An arginine on a helix of the target, acylphosphatase from Secundilactobacillus paracollinoides, is the most distinctive residue of this site: a 118-residue nanobody surrounds it with two phenylalanines, an isoleucine and an aspartate. All structures and binding changes here come from computation, not laboratory measurement.

Target: MASQLISVVGRVQGVGFRWSTKRMADELNVTGWVKNERDGTVSVLAQADSETLATFVAGLKRSPSPYAVVDAVHVKPITAPVWHEFNITN

Starting binder: QVKLEESGGGLVQAGGSLRLSCAASGSVSSIAFMGWFRQAPGKEREFVADIIIRYGITYYADSVKGRFTIYRDNYKNTVYLQMNSLKPEDTAVYYCNAILLDTLAGYWGQGTQVTVSS

Numbering is sequential along each chain, not by antibody convention. That arginine, target Arg62, meets binder Phe33, Phe37 and Ile99 and forms a salt bridge with binder Asp50. Each step mutates the parent sequence, meaning the best binder so far.

Is binding better after R54Y and L100I? No, it is predicted to be far worse. Binder Arg54 has a salt bridge to target Glu51 that neutral tyrosine cannot keep, while binder Leu100 only grazes target Ala58. The variant cannot be placed reliably, so the lost charge is only a suspect.

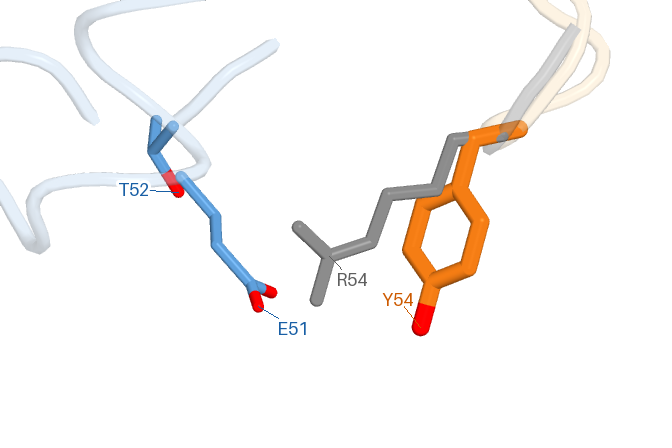
R54Y beside target Glu51 and Thr52, with the old side chain gray, the new one orange and target residues blue. In every panel, a dashed line is a polar contact in that particular model; the discussion ignores those that don't recur across predictions.

The claim is that G35Q with I99L makes a better binder: agree or disagree? Disagree; predicted binding is worse. Binder Gly35 lies just within reach of target Arg62, and binder Ile99 rests against it. Added bulk or altered branching may disturb that fit.

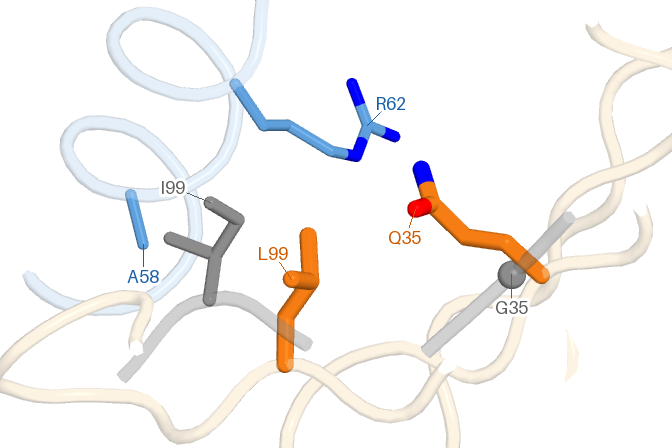
I99L and G35Q near target Ala58 and Arg62.

Where do G35S and Y55R belong: stronger binder, weaker binder or no change? Much weaker, by prediction. Binder Tyr55 covers target Leu28 and Thr55, a largely nonpolar patch that may suit arginine poorly. Serine could also crowd target Arg62.

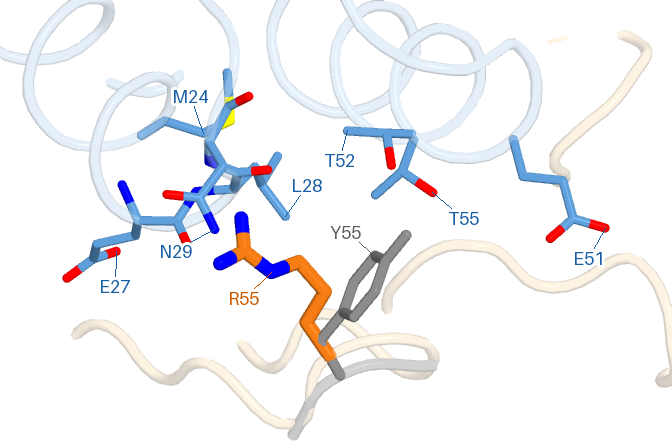
Y55R laid onto the parent's pose, near target Leu28, Thr52 and Thr55.

Could D50L and R54A give a tighter hold? No, the modelled hold is far looser. Both salt bridges, to target Arg62 and Glu51, lose their charged binder partner, though the two costs cannot be separated.

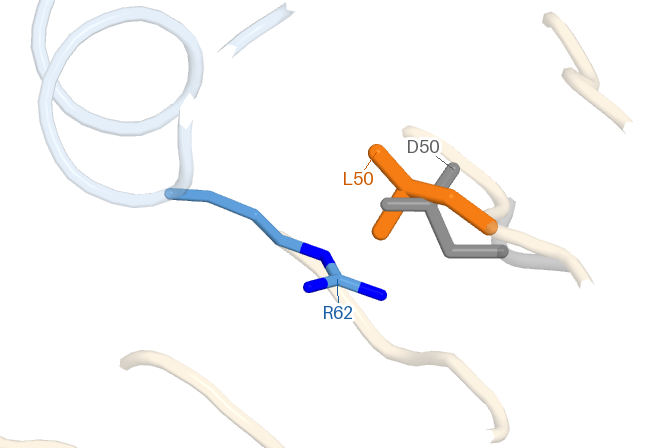
D50L laid onto the parent's pose, beside target Arg62.

Do F33T, I57N and N97Y strengthen or weaken the complex? They are predicted to weaken it greatly. Binder Phe33 spans target Ala58, Gly59 and Arg62, and binder Ile57 leans on target Glu27. Polar replacements probably sacrifice packing, while tyrosine adds bulk where binder Asn97 skims the arginine.

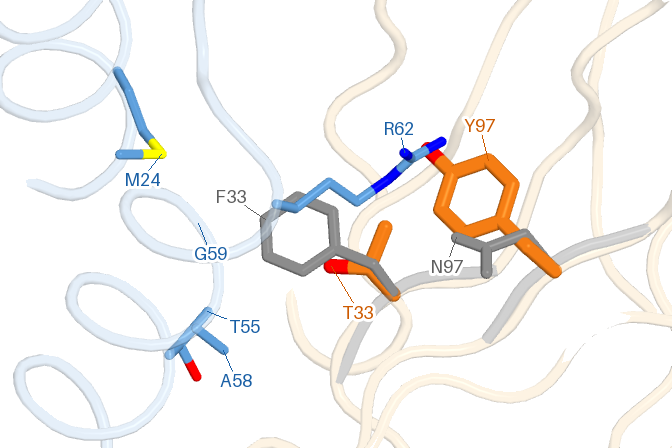
F33T and N97Y laid onto the parent's pose, near target Ala58, Gly59 and Arg62.

Is binding better after G35D and I57L? No, it is computed to be much worse. An acid near target Arg62 looks attractive, but there may be no room for it. Leucine also reshapes the side chain facing target Glu27.

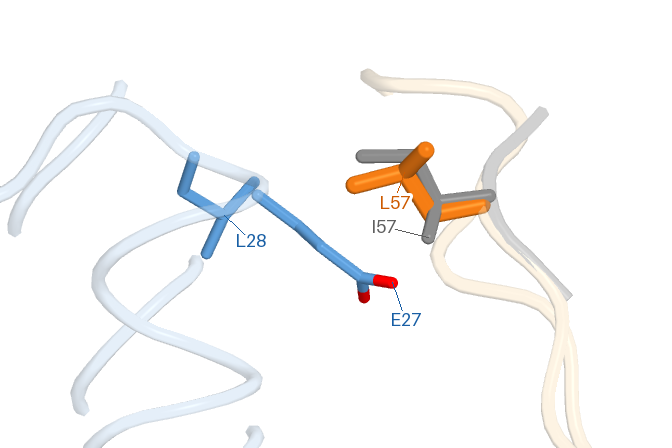
I57L laid onto the parent's pose, near target Glu27 and Leu28.

D50E, Y55F and I99Y improve the binder: agree or disagree? Disagree; predicted binding falls sharply. A longer acid and a bulky ring may overfill the space around target Arg62. Phenylalanine retains the ring that meets target Leu28 and Thr55, but its own effect is hidden here.

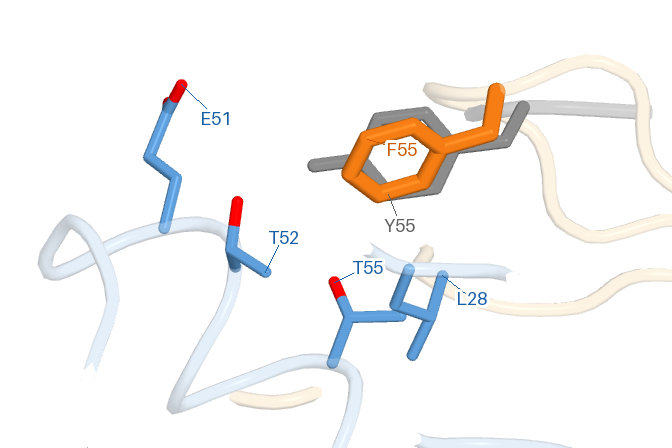
Y55F near target Leu28, Glu51, Thr52 and Thr55.

Is the variant with I52M and I99M stronger, weaker or unchanged? It is expected to be far weaker. Binder Ile52 sits against target Leu28 and Thr55, and binder Ile99 against target Arg62. Flexible methionines may fit less snugly than branched isoleucines.

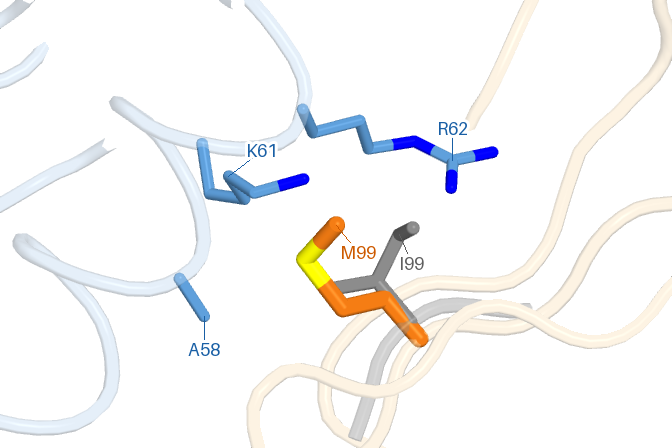
I99M near target Ala58, Lys61 and Arg62.

Could I52F and I99T tighten the hold? No, the predicted hold loosens greatly. Phenylalanine may be too large beside target Leu28 and Thr55, while threonine offers target Arg62 less nonpolar surface.

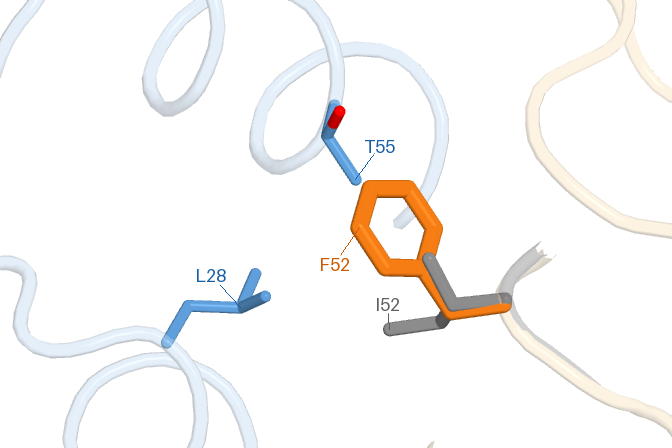
I52F laid onto the parent's pose, near target Leu28 and Thr55.

Do G35P and L101V strengthen or weaken the complex? They weaken the modelled complex severely. Proline may distort the binder's strand near target Arg62, and valine shortens the side chain that reaches target Ala54 and Thr55.

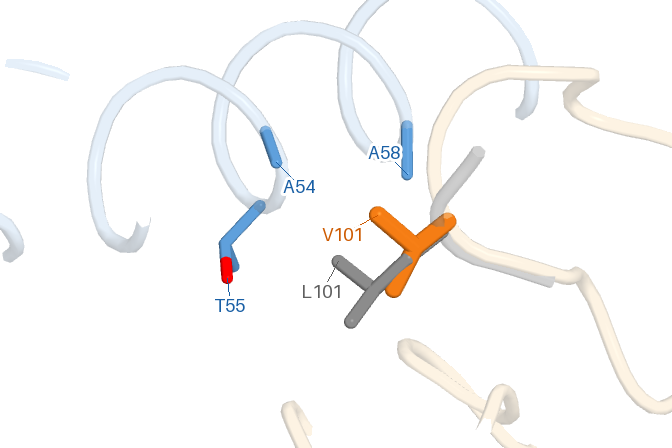
L101V laid onto the parent's pose, near target Ala54, Thr55 and Ala58.

Is binding better after G35H and L101R? No, the prediction is far worse. Arginine brings charge to the contact with target Ala54 and Thr55, and histidine brings bulk near target Arg62. Every replacement of binder Gly35 has accompanied a loss, though never as a lone mutation.

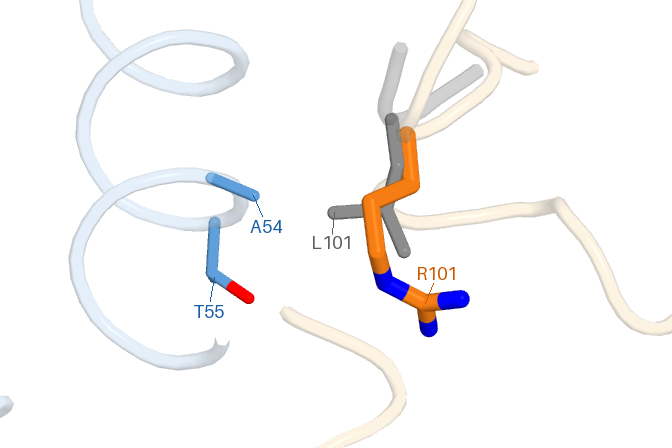
L101R laid onto the parent's pose, near target Ala54 and Thr55.

F33Y with Y59R beats the parent sequence: agree or disagree? Disagree; computed binding is worse. An added hydroxyl may fit poorly against target Ala58, Gly59 and Arg62. Binder Tyr59 hydrogen-bonds to target Glu27, and although arginine could pair with that acid, no dependable structure shows it doing so.

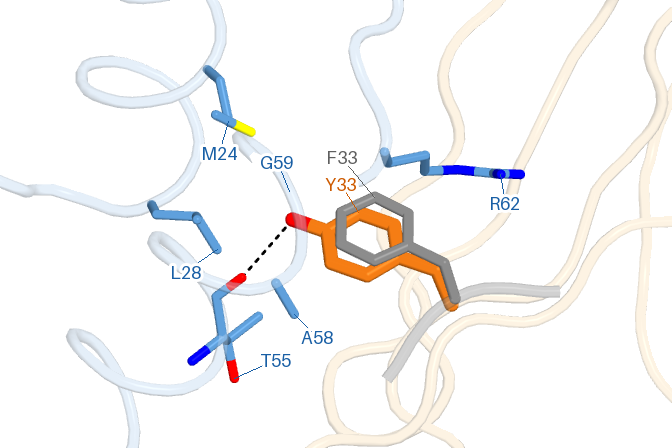
F33Y near target Ala58, Gly59 and Arg62.

Which bin takes Y59H with G106E: stronger, weaker or no change? Much stronger, by prediction, and this becomes the parent sequence. Binder His59 keeps the hydrogen bond to target Glu27, and binder Ile99 gains contact with target Lys61. Binder position 106 has no lasting target contact before or after. A subtle reseating is possible, but neither mutation can take the credit alone.

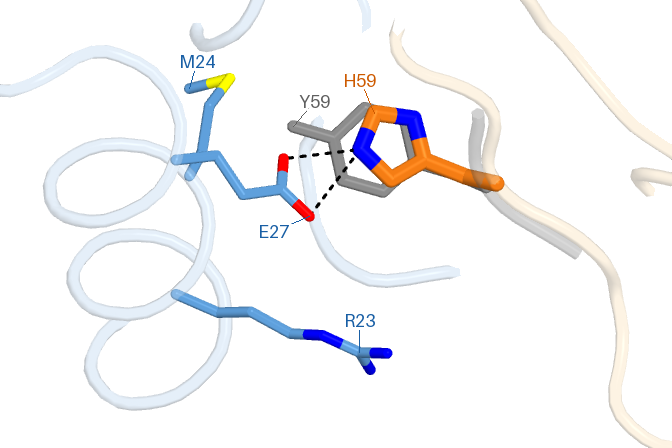
Y59H near target Arg23, Met24 and Glu27.

Could Y55G and I99V give a tighter hold? No, a far looser one is predicted. In the parent, binder Tyr55 covers target Leu28 and Thr55 and hydrogen-bonds to target Thr52. Glycine removes that whole side chain, while valine trims the one meeting target Lys61 and Arg62, so lost packing is a likely cause.

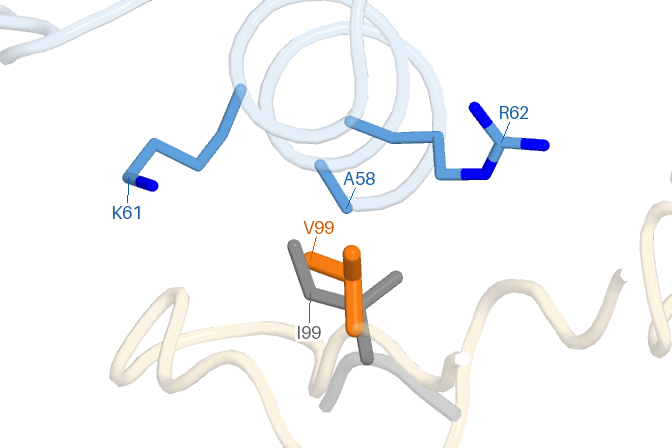
I99V near target Ala58, Lys61 and Arg62.

Do Y55F and A105I strengthen or weaken the complex? They strengthen the predicted complex, and both are carried forward. Binder Phe55 trades the hydrogen bond to target Thr52 for packing against it, and still covers target Leu28 and Thr55. Neither residue at binder position 105 steadily touches the target. The hydroxyl seems dispensable, so the earlier loss involving Y55F may reflect its companion mutations or its different parent.

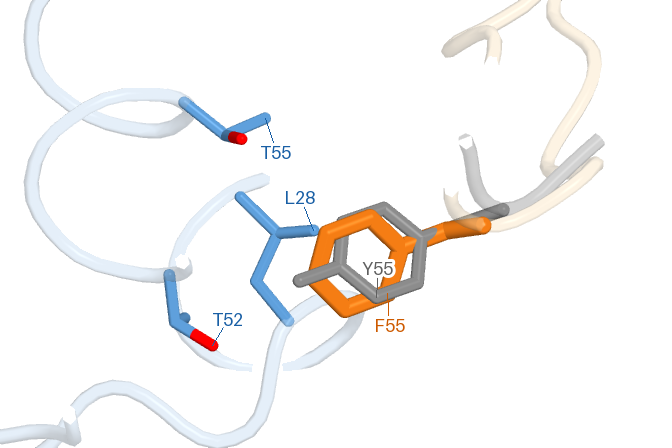
Y55F near target Leu28, Thr52 and Thr55.

Is binding better after R54F, L100I and L104Q? No, it is modelled as far worse. The charge facing target Glu51 disappears again, and polar glutamine replaces a leucine lying against target Val57, Ala58 and Lys61. Either could matter, and L100I cannot be cleared.

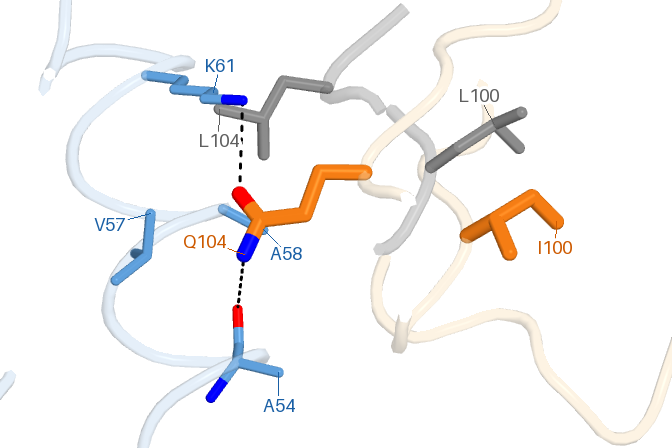
L104Q and L100I near target Ala54, Val57, Ala58 and Lys61.

M34V, L100S and L101K make a better binder: agree or disagree? Agree; predicted binding improves, and all three are kept. Binder Lys101 retains the leucine's contact with target Ala54 but not Thr55. Binder position 100 still only brushes target Ala58, and binder position 34 still lacks a steady contact. These contacts do not explain the gain.

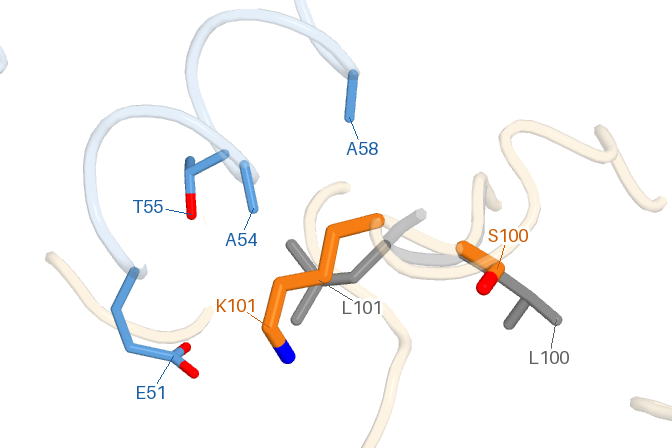
L101K and L100S near target Glu51, Ala54, Thr55 and Ala58.

The best design overall carries M34V, Y55F, Y59H, L100S, L101K, A105I and G106E. It is predicted to bind far better than the start, with a confidently modelled interface.

Final binder: QVKLEESGGGLVQAGGSLRLSCAASGSVSSIAFVGWFRQAPGKEREFVADIIIRFGITHYADSVKGRFTIYRDNYKNTVYLQMNSLKPEDTAVYYCNAISKDTLIEYWGQGTQVTVSS

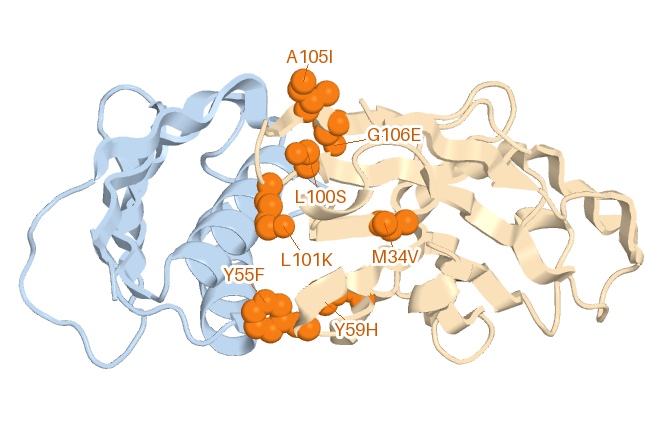
The final complex, with the target pale blue, the binder pale orange and side chains that differ from the start as orange spheres.

What does this target want from a binder? The lessons are inferences, since every step combines mutations and none of the losing variants has a reliable pose. Around target Arg62, the predictions favor a closely fitted pocket: the binder's short acid Asp50, aromatic Phe33 and branched Ile99, with Asn97 supplying a hydrogen bond in the final design and Gly35 leaving room.

Elsewhere they favor nonpolar binder side chains, with Ile52 and Phe55 over target Leu28, and Leu104 against target Val57 and Ala58. Target Glu27 takes packing from binder Ile57 and a hydrogen bond from binder His59. Binder Arg54 appears worth keeping beside target Glu51, although the final model shows packing there without the salt bridge. Binder positions 100 and 101 can accept serine and lysine, so they need not be nonpolar. The predictions argue against crowding the arginine pocket, replacing either of the binder's Ile52 and Ile99, neutralizing its Asp50 or Arg54, or stripping the rings from its positions 33 and 55.